The target is a transposase IS110-like N-terminal domain-containing protein from the Parcubacteria group.

Target sequence: MTTAQKQSCMFVGIDVHKDTHTAVGISPYGEKLFEITVGNYKEDFEALDKKVKEHSGVFSPFFGLEDVRGYGERLSGYLYDKYPVYHVPSILVDRQRQNATHPEKNDSLDALGVAKVMIQNMFHPH

Starting nanobody (binder), numbered sequentially: QVQLVESGGGLVQPGRSLRLSCAASGYIDSRYLMAWYRQAPGKQRELVASIYSDGYGNYADSVKGRFTISRDNGKNTVYLQMNSLKPEDTAVYYCNVQLRDYWGQGTQVTVSS

Co-folded model of the target and the binder:
Amino acid sequence: MTTAQKQSCMFVGIDVHKDTHTAVGISPYGEKLFEITVGNYKEDFEALDKKVKEHSGVFSPFFGLEDVRGYGERLSGYLYDKYPVYHVPSILVDRQRQNATHPEKNDSLDALGVAKVMIQNMFHPH
Amino acid sequence: QVQLVESGGGLVQPGRSLRLSCAASGYIDSRYLMAWYRQAPGKQRELVASIYSDGYGNYADSVKGRFTISRDNGKNTVYLQMNSLKPEDTAVYYCNVQLRDYWGQGTQVTVSS
């Protein structure tokens, strides 16, 4: 993505777990715009979608998921034809956590780390 | 390749309405938002409205309540209904597919007595 394209995005990082997912949306400048934890069924994903649309403002949502164990398969299936989605490697998220001012592990910080990896890495929205 | 063609611009008096259309030729991936931007002389291009594939729209504060963005996915077309037009709405209006960098040539809207 070009710098101009990245500056038009709200990056939504998702920390995926078996029964729940925590999503953090950030502006291109790293400002947290929203956080939500949802379950793993369609009505939960619709609540996420509503939250995203309510907080995206001028920004175009671009999702990043860290999913090592396949727990995000339902969520990915919901998102794949609605939004651009990037599968974020766990090693990059781990490195982001280690470099953060607050290297504590929790779902909100992990989701934020996923979103920050998207800002910092060059990728193509296909 | 996608081409975008804007239409519906013109010269109108304050308080009147215009409807802009943006026809897309070719495939538009539903994952990407379509948007209307505007640029007045000497100013930076600014977002006016954007629309999701399901019809949910977002608006700049300066046009909220006066402008409505809509789409007809069957016709591959996006619309901007502009009501209660003001002189400060004078600009070239551009249609865009976000993150794909597809832009139209623009259509001039002039609001003047």

All structures and binding outcomes here are computed, with no affinity measurements behind them.

The first design, L33M/Y52L/Y56E/D101S, is predicted to impair binding severely relative to the starting nanobody. In the original CDR2, Y52 rests against target K53, P61 and Y83 and hydrogen-bonds to S56, while Y56 lies against target K53. L33 (CDR1) and D101 (CDR3) make little contact. The variant has no reliable pose, so the loss cannot be traced to one substitution.

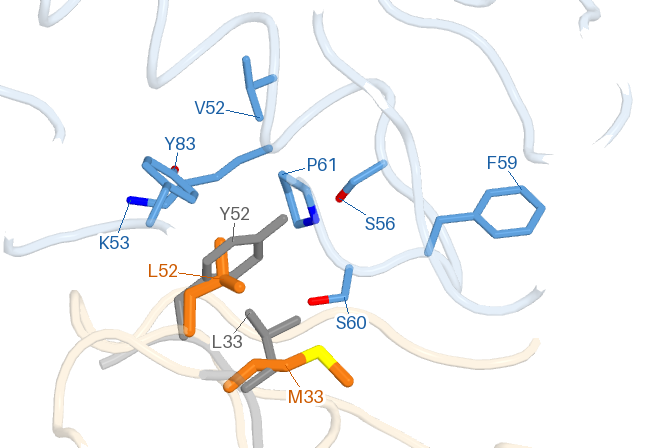
Y52L and L33M overlaid on the earlier pose near target K53, S60, P61 and Y83, with old side chains gray, new ones orange and target residues blue. In every panel, a dashed line is a polar contact in that particular model; the text counts only contacts that most of the models share.

With Y32W/L33N/Y52F/L99Y, computed binding goes up. In CDR1, the larger W32 ring extends contact from target P84 to C9, S60 and F62, and the N33 backbone hydrogen-bonds to target S60. F52 keeps the tyrosine's packing without its hydrogen bond. In CDR3, Y99 moves to target M1 and Q5, leaving the C9/S60/F62 patch to W32. Better coverage of this patch may help, although no substitution is isolated. All four are carried forward.

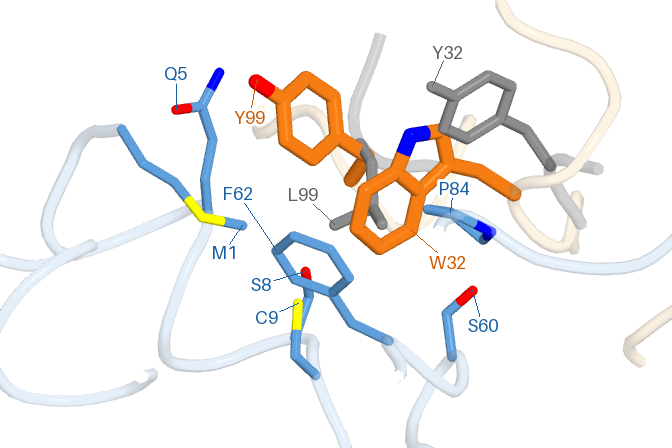
L99Y and Y32W with target M1, Q5, C9, S60, F62 and P84.

N33S gives a large predicted loss against this new best design. Serine still hydrogen-bonds to target S60, but the bond from the binder's backbone and the packing are gone. The shorter side chain may hold CDR1 less well against this target strand.

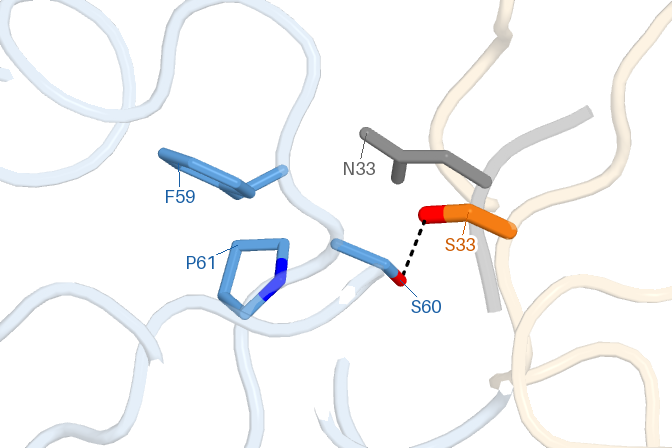
N33S with target F59, S60 and P61.

Y99M is predicted to be deleterious. Tyrosine packs against target M1 and Q5, whereas methionine only grazes Q5 and S8, suggesting that a flat ring suits the target's N-terminus better than a flexible chain.

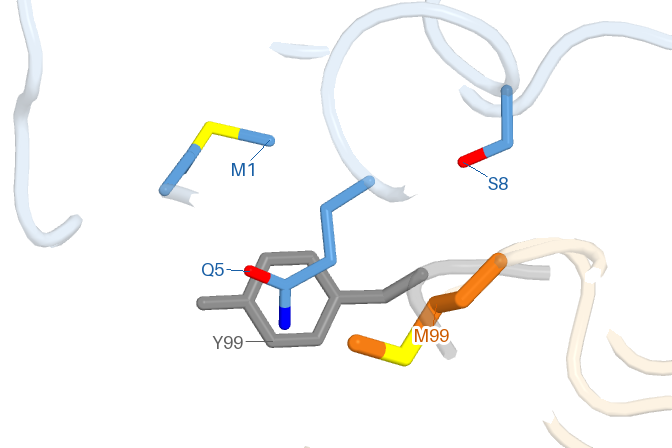
Y99M with target M1, Q5 and S8.

Computed binding goes down with R31K in CDR1. Lysine retains the hydrogen bond to the target Y80 backbone and packing on K82, Y83 and P84, but loses D81; binder W32 also leaves target S60. Since charge is conserved, arginine's broad guanidinium group probably matters.

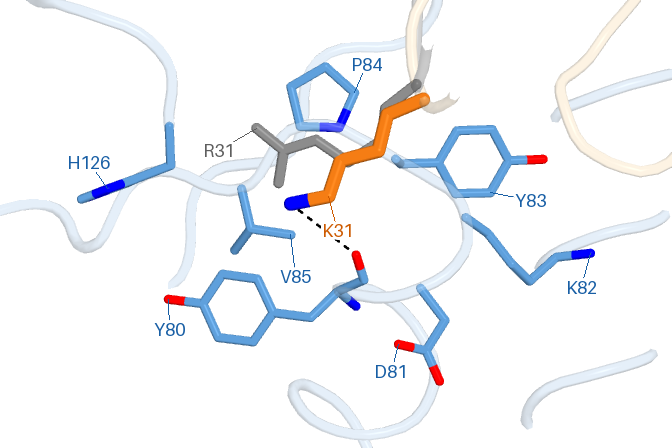
R31K with target Y80, D81, K82, Y83 and P84.

Q98F/Y99F in CDR3 is predicted to improve binding. Position 98 trades hydrogen bonds with target S8 and V58 for packing against S8, V58 and S60. F99 stays on target Q5 and adds a hydrogen bond to it from its backbone. Burying nonpolar surface around V58 may outweigh the lost polar contacts, but the two contributions are not separated. Both substitutions join the best design so far.

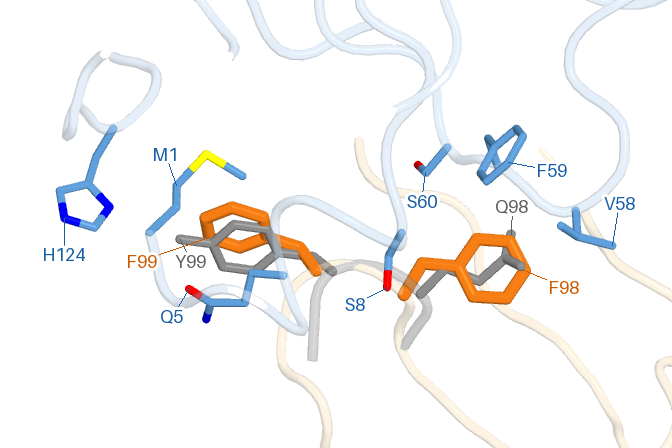
Q98F and Y99F with target Q5, S8, V58 and S60.

For D54Y/Y56T in CDR2, the predicted loss is large. Binder D54 forms salt bridges with target K53 and K82, despite the nearby acidic D49, and Y56 packs on K53. The variant removes both the charge and the Y56 ring, and its placement becomes uncertain.

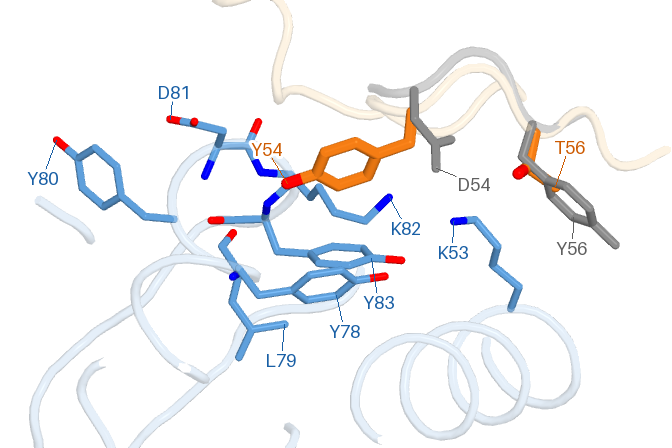
D54Y and Y56T overlaid on the earlier pose near target K53, K82 and Y83.

W32Y/F99L is predicted to impair binding. Of the target residues covered by W32 (C9, S60, F62, P84 and P125), tyrosine keeps only P84, and L99 makes only glancing contact with target Q5. Either reduction in size could contribute.

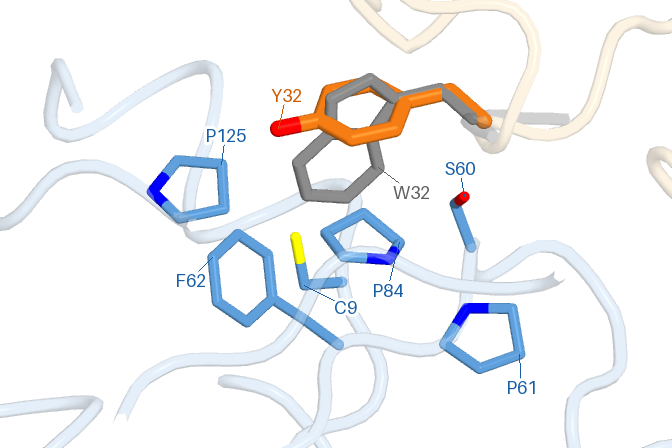
W32Y with target C9, S60, F62, P84 and P125.

W32F/N33M also lowers computed binding. F32 reaches only target F62 and P84. M33 preserves the backbone hydrogen bond to target S60 and adds packing on V58 and F59, while binder F52 leaves target Y83. The added contacts apparently do not compensate for those lost.

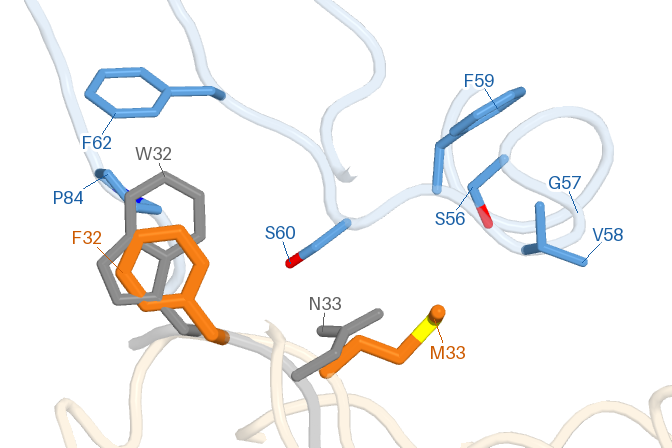
W32F and N33M with target V58, F59, S60, F62 and P84.

F52L/D54Y is predicted to be strongly deleterious. It removes the ring lying against target K53, P61 and Y83 together with the acidic partner of K53 and K82. No dependable pose remains to show which matters more.

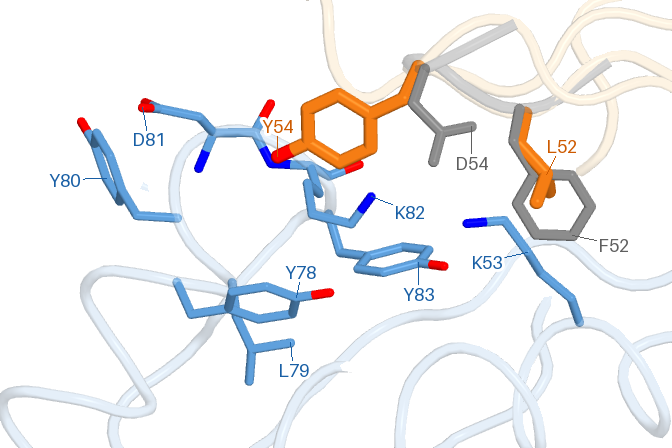
F52L and D54Y overlaid on the earlier pose near target K53, K82 and Y83.

R31Q/F52V/S53L/Y56W produces a predicted loss. Q31 hydrogen-bonds to the target backbone at Y80 and V85 but gives up arginine's packing along D81 to P84, which binder L53 partly takes over. V52 no longer reaches target K53, though W56 does. The pose shifts, pulling binder W32 off target C9 and F62 and breaking the N33 backbone bond to S60, so the cost may be spread across the interface.

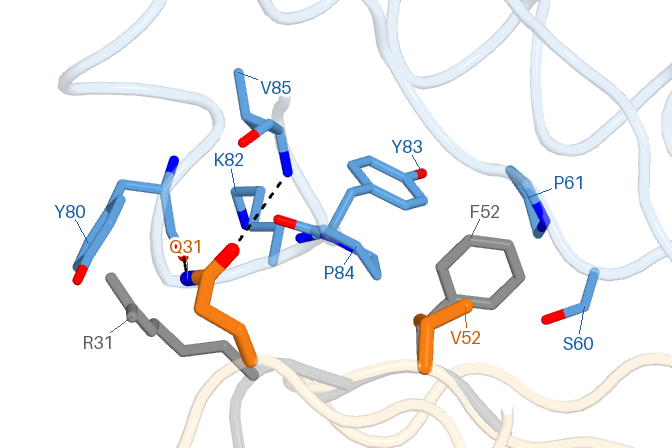
R31Q and F52V, with the old binder overlaid on the new pose, near target P61, Y80, Y83 and V85.

With R31W, computed binding goes down sharply. Tryptophan still packs along target D81 to P84 but loses arginine's hydrogen bonds to the Y80 and H126 backbones. Binder W32, F52 and F98 also lose contacts. Bulk alone seems insufficient here.

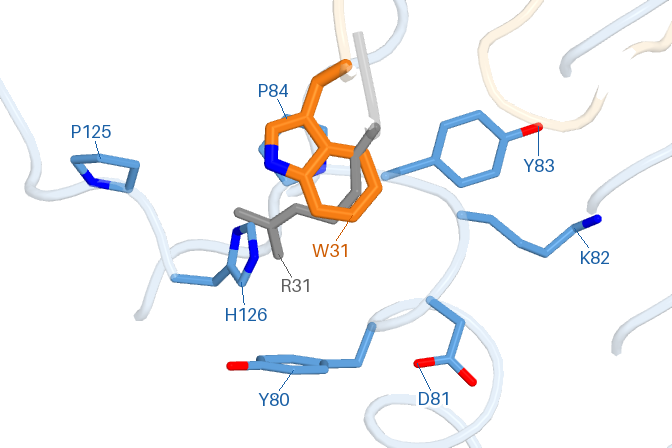
R31W with target Y80, D81, P84 and H126.

R100Y in CDR3 is predicted to be beneficial. Arginine only brushes target Q5 and tyrosine has no persistent target contact, so direct contacts do not explain the gain. The substitution is retained in the best design so far.

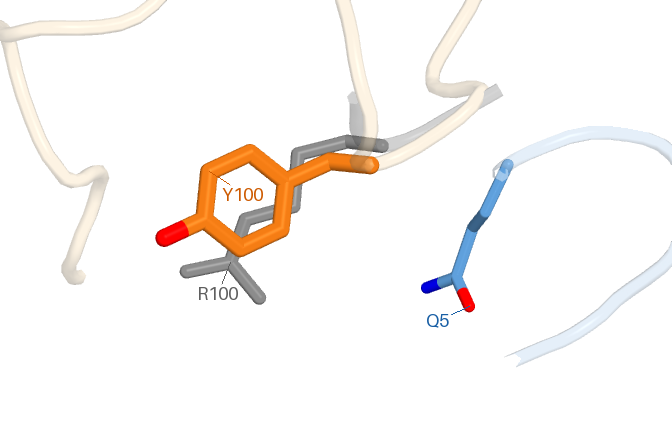
R100Y with target Q5.

F99L on this background lowers computed binding. F99 packs against target M1, Q5 and H124, with its backbone hydrogen-bonding to Q5 and S8. Leucine keeps the Q5 bond but packs against F62 and P84 instead. As with methionine, a nonaromatic side chain appears to cover the N-terminus less well.

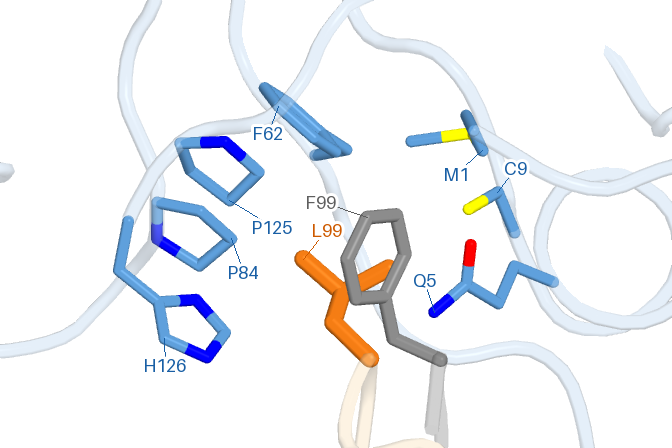
F99L with target M1, Q5, F62 and P84.

F52R/Y56P/F98L/F99S gives a large predicted loss. R52 brings positive charge next to target K53, and P56 loses contact with that lysine. L98 gives up target V58 and F59, and S99 scarcely reaches Q5. In the shifted pose, binder W32 and N33 also lose interactions with target S60. Repulsion and reduced packing may both contribute.

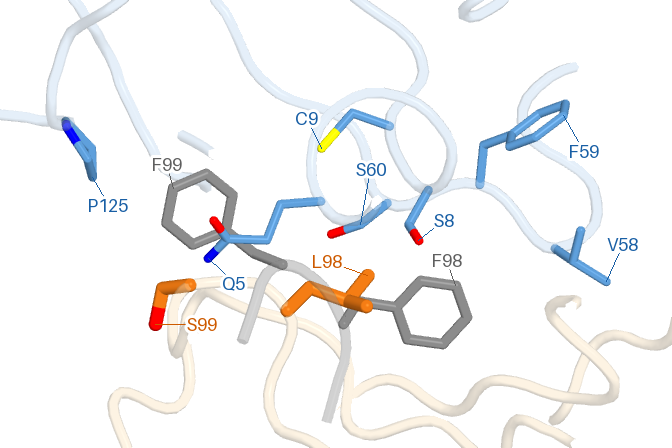
F98L and F99S with target Q5, S8, V58, F59 and S60.

W32K/N33L/F52Y/F99L is predicted to impair binding greatly. It puts a charge where W32 covers the largely nonpolar patch around target F62, replaces N33 beside target S60, restores the hydroxyl at 52 and removes the F99 ring. Without a trustworthy pose, their individual effects are unresolved.

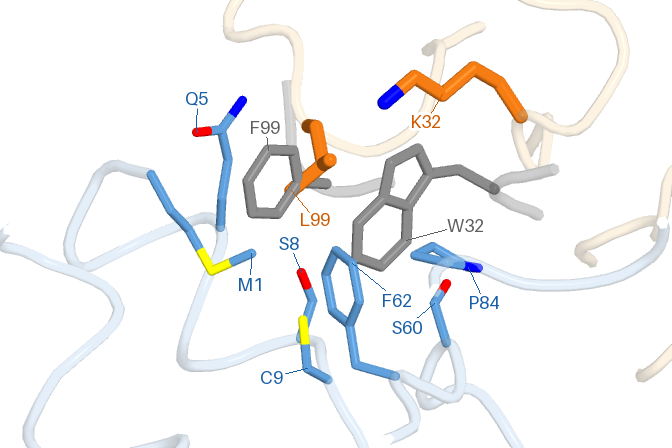
F99L and W32K with target M1, Q5, C9, F62 and P84.

D54W alone is predicted to be strongly deleterious. Tryptophan cannot form the salt bridges to target K53 and K82, and the model finds no settled pose. Both D54Y designs behave similarly, suggesting a need for negative charge, although intolerance of large rings would also fit.

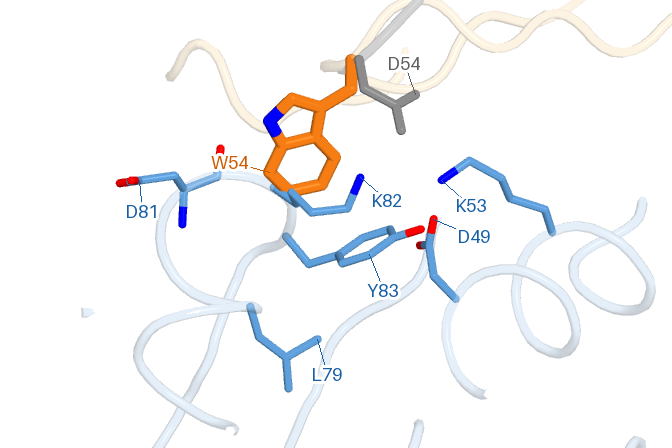
D54W overlaid on the earlier pose near target D49, K53 and K82.

Computed binding falls steeply with N33F/Y56L/F99V/D101F. These substitutions alter binder contacts with target S60, K53, the N-terminus and A4, respectively. The resulting pose is too uncertain to assign a cause.

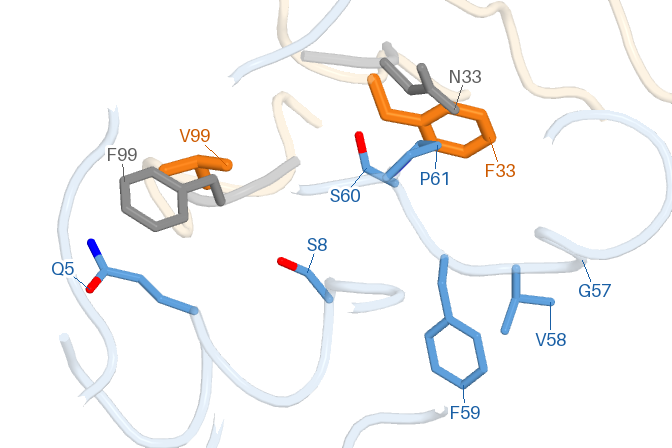
F99V and N33F overlaid on the earlier pose near target Q5, S8 and S60.

The best design overall carries Y32W/L33N/Y52F/Q98F/L99F/R100Y. Its interface is confidently modelled, and its predicted binding is far better than that of the starting nanobody.

Final sequence: QVQLVESGGGLVQPGRSLRLSCAASGYIDSRWNMAWYRQAPGKQRELVASIFSDGYGNYADSVKGRFTISRDNGKNTVYLQMNSLKPEDTAVYYCNVFFYDYWGQGTQVTVSS

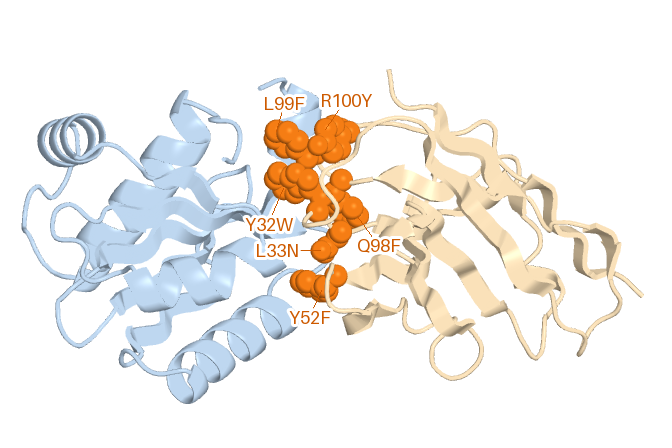
The final complex, with the target pale blue, the binder pale orange and side chains that differ from the start as orange spheres.

For this target, the predictions favor aromatic packing flanked by specific polar contacts. In CDR1, they favor arginine at 31 along target Y80 to P84, tryptophan at 32 across C9, S60, F62 and P84, and asparagine at 33 with its backbone bonded to S60. In CDR2, they favor aspartate at 54 between target K53 and K82 and, on evidence from combined substitutions only, rings at 52 and 56 against K53. In CDR3, they favor phenylalanine at 98 beside target V58 and at 99 against the N-terminus, plus tyrosine at 100 for reasons that remain unclear. They disfavor lysine or tryptophan at 31, serine at 33, large uncharged rings at 54 and aliphatic residues at 99. Smaller rings at 32 and positive charge at 32 or 52 also appear unfavorable, though these occur only alongside other changes.